Researcher: How can a nanobody grip a surface where charged side chains and exposed backbone lie among hydrophobic patches? That is the problem at this site on DNA polymerase V from Prevotellaceae, possibly a single domain of it.

Target: MQIIQGNFTKRLKLPIAEGLKAGFPSPADGYMHETLDFNHDLIRNPEATFYGKVAGDSMVEAGICSGDIAVIDRSIEPRHGDVVVGYINEEFTIKYLDLSHRDEGYIELRPANPNFQPIRIDENDAFEVWGVVVWTIKNWRRY

Starting nanobody: DVQLQASGGGSVQAGGSLRLSCVASQNIRQVIWMGWYRQVPGSQRERVALIILRTIIYAGSVEGRFTISRDNAKNSIYLQMNNLKPEDSAVYYCRANGRGIYWGQGTQVTVSS

The predicted pose of the binder on its target:
């Protein structure tokens, strides 16, 4: 997984269409009064936020596919059920964080793909939650 | 490459209290797994108290007497030890799991009868 420091300082306000609906056309002029600036409105902690290029298929059932861009915030305290970038076995991996066994002295990194096995982590494992995935960006049109 | 510096050990009489501190060289906010361990010469290190994120686990022999805590702003974890017994005499080590398993140097606790 390739990780790149994000630069979120530039302002770019783009119109947002509110309530796009499958099936029925909506009046487009009613939606163009508001703007969204990704860096300003969606990135909570720019100095701790990174891009990661997803490699592999362990999270396909979560809608995270190889070639997607993960937006990763290192300032967020991880919670049970978060999608995280974990460091274990000298590798970065993207998985669900399963904290449900903390009282038993272990945690798990769980795939969203039945062809992959959960990774069990106990007190004898070197392990870090490197960051929490807050957004994914899927490119539907290759350049 | 987290370096841990443990301090706060010393000698006390039974029933006394000590507070151990462990300061990390780097930000510990992303560290899920931290704890205190102790070792008597000739024995293996044993777990005393463990923090897994916000969950705390104590060894049965110290439960109710010891309290582990963390302060991410100070990159520190602490062990408050109350009602100390001679059996608590040991070298106490702090530990953090990150990209590796990191140990402090240890601090001697001696409890006299």
């Amino acid at each position: 997984m390739q990780i790149i420091q994000g630069n979120f300082t530039k302002r770019l306000k783009l119109p947002i269409a509110e309530g796009l609906k499958a099936g029925f056309p909506s009046p487009a002029d009613g939606y163009m009064h508001e703007t969204l600036d990704f860096n300003h409105d969606l990135i909570r902690n720019p100095e701790a936020t990174f891009y990661g290029k997803v490699a592999g298929d362990s999270m396909v059932e979560a809608g995270i596919c190889s070639g997607d861009i993960a937006v990763i915030d290192r300032s967020i305290e991880p919670r049970h059920g978060d999608v995280v970038v974990g460091y274990i076995n000298e590798e970065f991996t993207i998985k669900y964080l399963d904290l449900s066994h903390r009282d038993e002295g272990y945690i798990e990194l769980r795939p969203a793909n039945p062809n992959f096995q959960p990774i069990r982590i106990d007190e004898n494992d070197a392990f870090e939650v490197w960051g929490v995935v807050v957004w994914t960006i899927k490119n539907w049109r290759r350049y | 490459d987290v370096q841990l510096q443990a301090s706060g050990g010393g000698s006390v009489q039974a029933g006394g209290s000590l507070r151990l501190s462990c300061v990390a060289s780097q930000n510990i906010r992303q560290v899920i797994w931290m704890g205190w361990y102790r070792q008597v010469p000739g024995s293996q290190r044993e777990r005393v108290a463990l923090i897994i994120l916000r969950t705390i686990i104590y060894a049965g022999s110290v439960e109710g007497r010891f309290t582990i805590s963390r302060d991410n702003a100070k990159n520190s974890i602490y062990l408050q030890m109350n009602n100390l017994k001679p059996e608590d005499s040991a070298v106490y080590y702090c530990r953090a799991n990150g990209r590796g398993i990191y140990w402090g140097q240890g601090t001697q606790v001696t409890v006299s009868s």

Modeller: Every structure and outcome here is a model's prediction, not a laboratory measurement. Numbering is sequential along each chain, rather than by an antibody scheme. Mutations are always in the binder, and the residues they contact are the target's. Each mutant faces the incumbent, the best design so far.

Researcher: Take p.Gln30Trp and p.Trp33Tyr in CDR1, with p.Gly98Ile and p.Arg99His in CDR3. Gln30 hydrogen-bonds to Arg74's backbone, Trp33 lies against Gly105–Ile107 and Ile121–Glu123, Gly98 pairs backbones with Phe127, and Arg99 touches Tyr87 and salt-bridges Glu128.

Modeller: The calculation is indifferent, so the incumbent stays. Trp30 and Tyr33 find backbone hydrogen bonds and Ile98 reaches Glu128, but His99 lacks the salt bridge. Gains and losses may cancel.

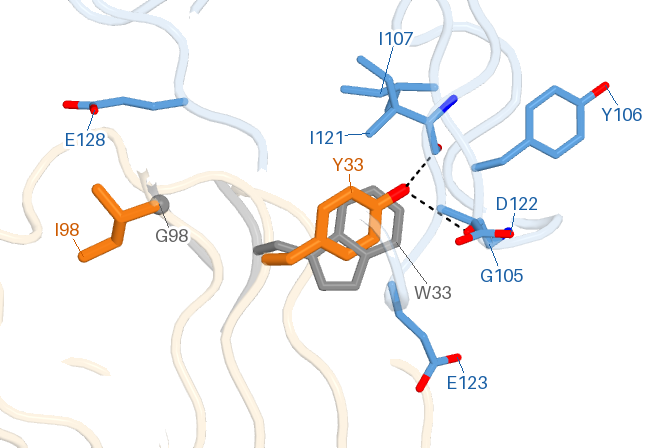
Binder mutations p.Trp33Tyr and p.Gly98Ile near target Ile107, Glu123 and Glu128, with old side chains gray, new ones orange and target residues blue. Each close-up shows one of several predicted models, with close polar atoms joined by dashes; the description keeps to bonds found in a majority of the models.

Researcher: What about p.Leu53Ser and p.Ile57Leu in CDR2? Leu53 rests on Glu77, while Ile57 grazes Arg102, Asp103 and Gly105.

Modeller: A predicted gain, and both carry forward. Ser53 only brushes Pro78, Leu99 and Arg102, Leu57 changes little, and binder Arg29 now meets Glu77. Removing a greasy group from beside a carboxylate may help, but the contacts explain little.

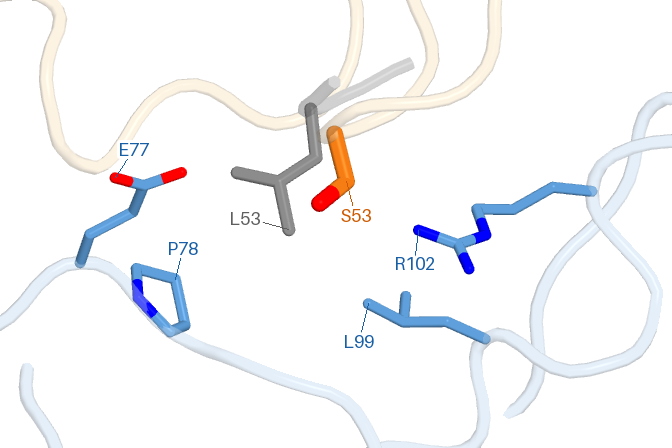
p.Leu53Ser beside target Glu77, Pro78, Leu99 and Arg102.

Researcher: Next come p.Arg29Leu and p.Trp33Phe. Arg29 leans on Glu77, and Trp33 on Gly105–Ile107, Asp122 and Glu123.

Modeller: The calculation strongly favors this pair, which joins the incumbent. Leu29 spreads across Ser75–Glu77, while Phe33 reaches Ile107, Ile121–Glu123 and Phe127. The smaller ring plausibly sits better among those hydrophobic side chains, though neither mutation can take sole credit.

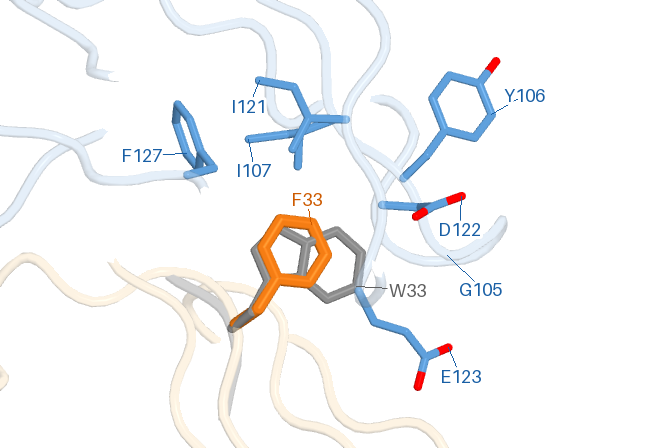
p.Trp33Phe among target Ile107, Ile121 and Phe127.

Researcher: And p.Phe33His with p.Leu57Ala? Phe33 occupies that hydrophobic patch, and Leu57 touches Asp103.

Modeller: That is a large predicted loss. His33 lets go of Ile121 and Phe127, and Ala57 has no lasting contact. Reduced packing in both places may add up.

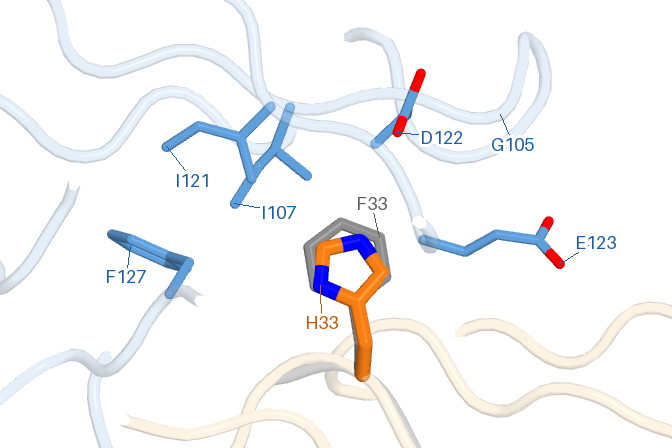
p.Phe33His near target Ile107, Ile121 and Phe127.

Researcher: Consider p.Thr55Val and p.Gly98Asp. Thr55 lies against Arg102, and Gly98 makes its backbone bond to Phe127.

Modeller: These are computed to be strongly unfavorable. The binder has no reliable placement, so new contacts cannot be read. Asp98 might be repelled by nearby Glu128, and Val55 gives up a hydroxyl, but both explanations are conjecture.

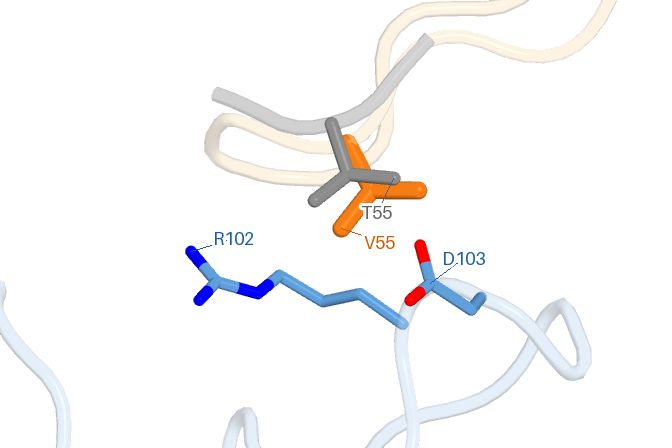
p.Thr55Val overlaid on the incumbent's pose, by target Arg102 and Asp103.

Researcher: How do p.Ile52Ser and p.Arg95His fare? Ile52 contacts Arg102 and Gly105, while Arg95, in CDR3, packs against Glu123 and bonds to its backbone.

Modeller: They are heavily disfavored by the calculation, and the pose is again uncertain. Serine offers less nonpolar surface, and histidine lacks arginine's reach and dependable charge. Either could be responsible.

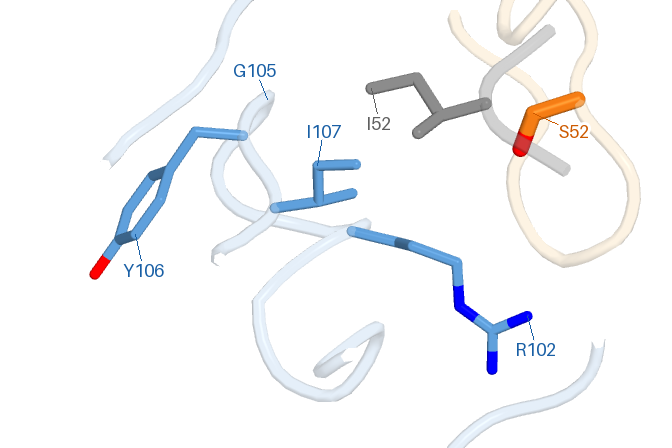
p.Ile52Ser overlaid on the incumbent's pose, near target Arg102 and Gly105.

Researcher: Now p.Gln30Leu, p.Ile52Val, p.Ile56Pro and p.Ile101Leu. Gln30 touches Arg74 and Pro78 and bonds to Ile76's backbone. Ile52 meets Arg102 and Gly105, Ile56 has no regular partner, and Ile101 meets Asn124 and Asp125.

Modeller: The set brings a predicted gain and becomes the incumbent. Leu30 trades the hydrogen bond for packing on Val129, Val52 keeps Arg102, Leu101 keeps Asn124, and Pro56 stays clear. Binder Phe33 adds Tyr106, and binder Arg95 bonds to Asn124. A nonpolar residue between Pro78 and Val129 could explain it, though no mutation is isolated.

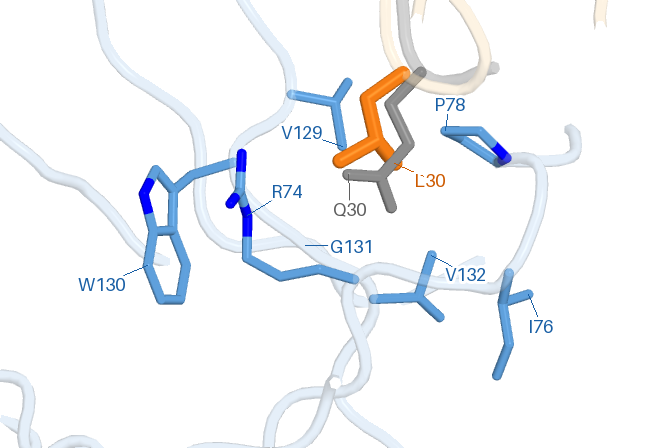
p.Gln30Leu among target Arg74, Pro78 and Val129.

Researcher: What follows from p.Phe33Leu and p.Gly98Met? Phe33 spans Tyr106, Ile107, Ile121–Glu123 and Phe127, while Gly98 holds Phe127's backbone.

Modeller: The prediction is level, and neither is kept. Leu33 makes only glancing contact, Met98 preserves the backbone bond, and binder Arg99 loses its salt bridge. The contacts don't explain why this costs so little.

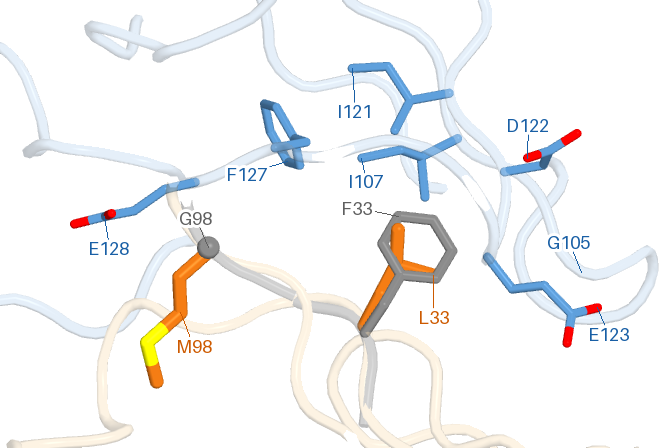
p.Phe33Leu and p.Gly98Met near target Ile121, Phe127 and Glu128.

Researcher: Suppose p.Thr55Glu accompanies p.Gly98Ser. Thr55 hydrogen-bonds to Arg102 and touches Asp103, and Gly98 pairs with Phe127.

Modeller: The calculation shows no preference, leaving the incumbent in place. Glu55 keeps the packing without the hydrogen bond, while binder Ser53 now bonds to Arg102, perhaps compensating. Ser98 retains the backbone pairing and adds a bond to Glu128.

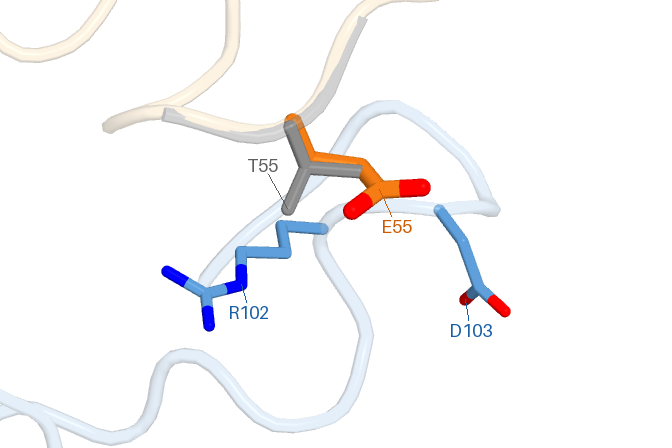
p.Thr55Glu beside target Arg102 and Asp103.

Researcher: What of p.Phe33His with p.Thr55Ser? Phe33 is in its hydrophobic patch, and Thr55 against Arg102 and Asp103.

Modeller: This is computed to be neutral, so nothing carries forward. His33 bonds to Gly105's backbone and packs along Ile121–Glu123, while Ser55 bonds to Asp103. Histidine can therefore be tolerated here, suggesting that its earlier loss depended on Ala57 or the different background.

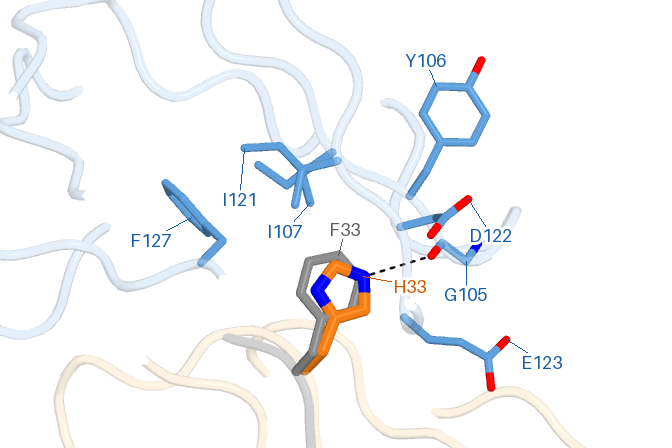
p.Phe33His near target Gly105, Ile121 and Glu123.

Researcher: Then p.Val52Gln and p.Arg99Phe? Val52 touches Arg102, and Arg99 engages Tyr87 and Glu128.

Modeller: A large predicted loss results. Gln52 bonds to the backbones of Arg102 and Tyr106, but Phe99 holds nothing consistently, and binder Phe33 loses Tyr106. The salt bridge alone is an unlikely cause, since other mutants lose it harmlessly. Crowding at 52 or losing Tyr87 may matter more.

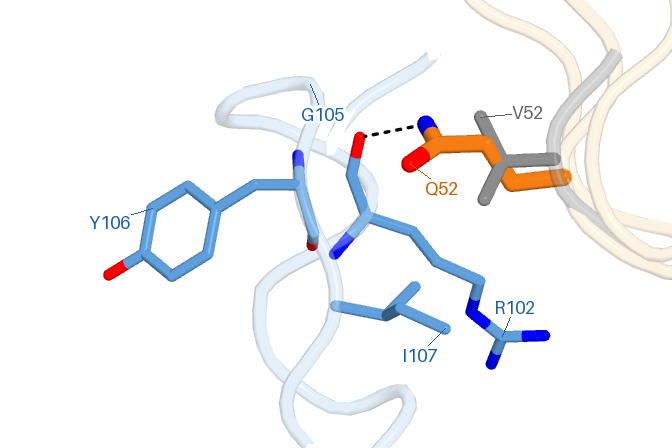
p.Val52Gln near target Arg102, Gly105 and Tyr106.

Researcher: Take p.Gly98Tyr and p.Arg99Gln, where Gly98 bonds to Phe127 and Arg99 meets Tyr87 and Glu128.

Modeller: The computed result is a tie, and the incumbent stands. Tyr98 keeps the backbone bond and leans on Glu128. Gln99 retains Tyr87 and hydrogen-bonds to Glu128, so a neutral polar group seems sufficient.

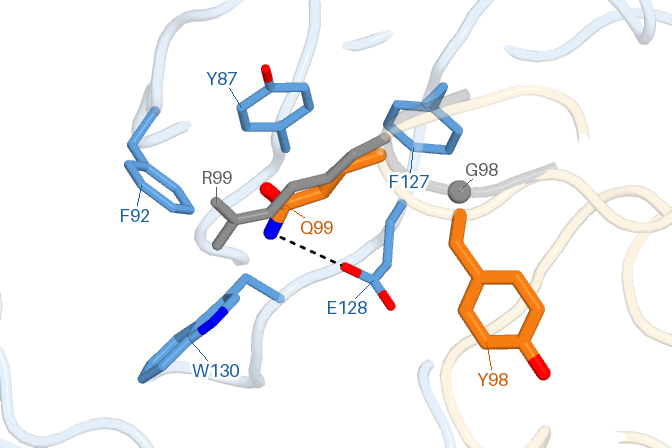
p.Gly98Tyr and p.Arg99Gln by target Tyr87, Phe127 and Glu128.

Researcher: How about p.Arg95Lys with p.Gly98Thr? Arg95 holds Glu123 through packing, a salt bridge and a backbone bond, and also bonds to Asn124. Gly98 pairs with Phe127.

Modeller: Neither gain nor loss is predicted, so both are set aside. Lys95 keeps only the bond to Glu123's backbone, and Thr98 keeps the pairing while touching Glu128. A long cationic donor may suffice beside this acidic loop.

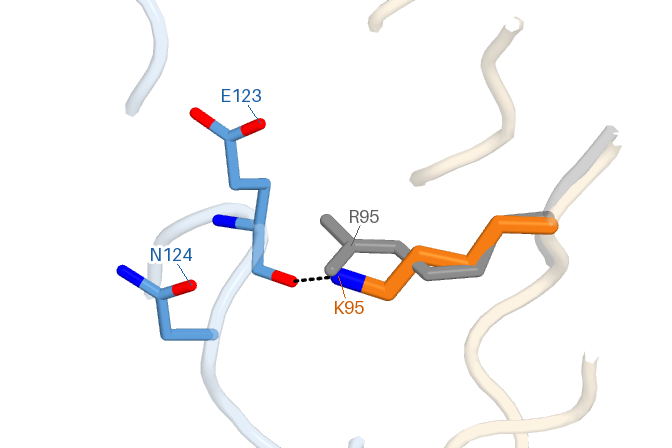
p.Arg95Lys beside target Glu123 and Asn124.

Researcher: Next are p.Leu30Tyr and p.Ile32Phe in CDR1. Leu30 contacts Arg74, Pro78 and Val129, and Ile32 contacts Ile107, Phe127 and Val129.

Modeller: The pair is disfavored by the calculation despite broader contact. Tyr30 bonds to the backbones of Asp73, Arg74 and Ile76, and Phe32 extends to Pro78, Leu97 and Leu99. However, binder Leu29 loses Ser75 and binder Phe33 loses Phe127, so the added bulk may displace its neighbors.

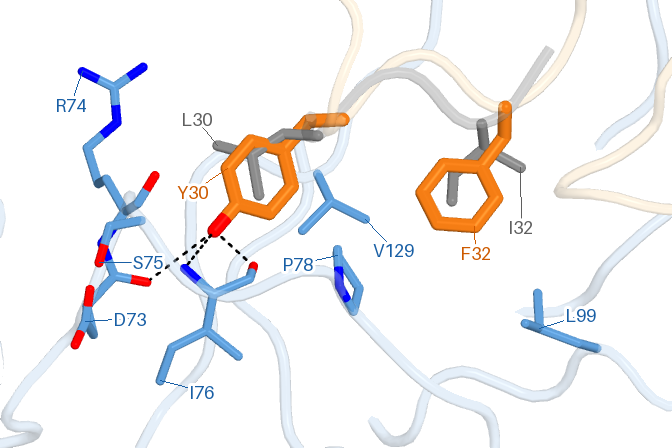
p.Leu30Tyr and p.Ile32Phe among target Arg74, Pro78, Leu99 and Val129.

Researcher: And p.Asn97Ser with p.Gly98Phe? Asn97, in CDR3, bonds to the backbones of Glu123 and Asp125, and Gly98 to that of Phe127.

Modeller: The predicted outcome is unchanged, as is the incumbent. Ser97 bonds to the backbones of Asp125 and Phe127, and Phe98 keeps its pairing. Binder Arg95 and Arg99 lose their salt bridges, but binder Leu30 gains a backbone bond to Val129, possibly offsetting that.

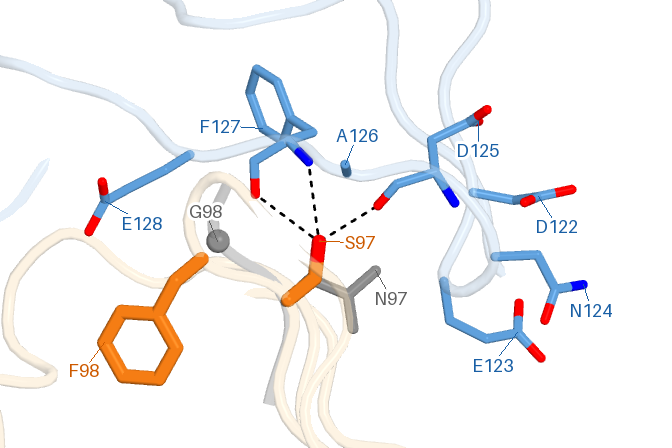
p.Asn97Ser and p.Gly98Phe along target Glu123–Glu128.

Researcher: Consider p.Leu30Ile, p.Ile32Met, p.Phe33Met and p.Leu50Tyr. Leu30 and Ile32 share Val129, Phe33 spans its patch from Tyr106 to Phe127, and Leu50, in CDR2, touches Glu123.

Modeller: Together they are computed to be unfavorable. Ile30 exchanges Arg74 for Trp130, Met32 adds Pro78 and Leu99, Met33 loses Glu123 and Phe127, and Tyr50 bonds to Glu123's backbone. Flexible methionines may fit less snugly, although the cause is unresolved.

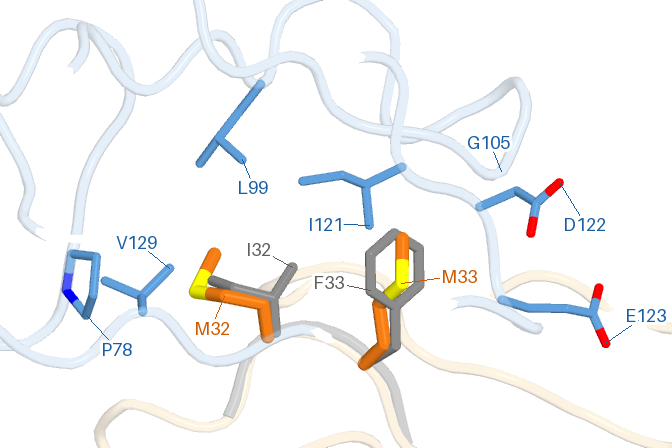
p.Phe33Met and p.Ile32Met near target Pro78, Leu99, Ile121 and Val129.

Researcher: What happens with p.Val52Tyr and p.Arg54Tyr in CDR2? Val52 rests on Arg102, and Arg54 salt-bridges Glu77.

Modeller: The calculation strongly disfavors them. Tyr52 bonds to Glu123 and Gly105's backbone, and Tyr54 replaces the salt bridge with a hydrogen bond. Binder Tyr37 loses its bond to Glu123, and binder Phe33 loses Tyr106, as it does with Gln52. Crowding and the lost charge are both plausible causes.

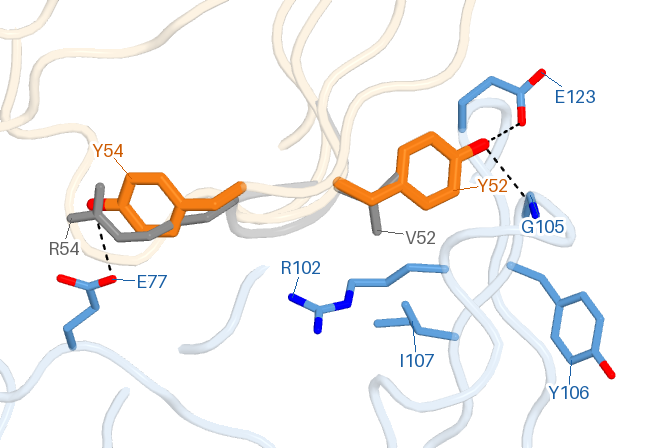
p.Val52Tyr and p.Arg54Tyr near target Glu77, Arg102 and Glu123.

Researcher: Which design is best overall?

Modeller: The one combining p.Arg29Leu, p.Gln30Leu, p.Trp33Phe, p.Ile52Val, p.Leu53Ser, p.Ile56Pro, p.Ile57Leu and p.Ile101Leu. It shows a large predicted gain over the start, with a confidently modelled interface.

Final nanobody: DVQLQASGGGSVQAGGSLRLSCVASQNILLVIFMGWYRQVPGSQRERVALIVSRTPLYAGSVEGRFTISRDNAKNSIYLQMNNLKPEDSAVYYCRANGRGLYWGQGTQVTVSS

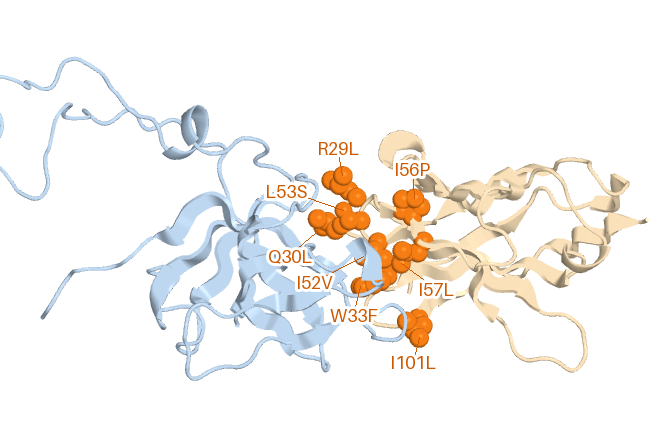
The final complex, with the target pale blue, the binder pale orange and side chains differing from the start as orange spheres.

Researcher: So what does this target want from a binder?

Modeller: The predictions favor a nonpolar CDR1: leucines at 29 and 30 along target Arg74–Pro78, Ile32 against Phe127 and Val129, and Phe33 by Ile107 and Ile121, though leucine or histidine can serve at 33.

Polar binder residues supply the rest. Framework Tyr37 and Arg47 join Arg95, or lysine there, around target Glu123, while Arg54 meets Glu77. Position 97 needs to reach target backbone, with asparagine or serine, and 55 and 99 accept several polar side chains. Position 98 binds target Phe127 through its backbone, which probably explains its tolerance.

The calculation prefers a compact aliphatic residue at 52. Combinations to avoid include those with serine, glutamine or tyrosine there, aromatics at both 30 and 32, methionines at both 32 and 33, or Asp98 with Val55. These warnings all come from mutants with several changes, and they show that extra contacts need not improve predicted binding.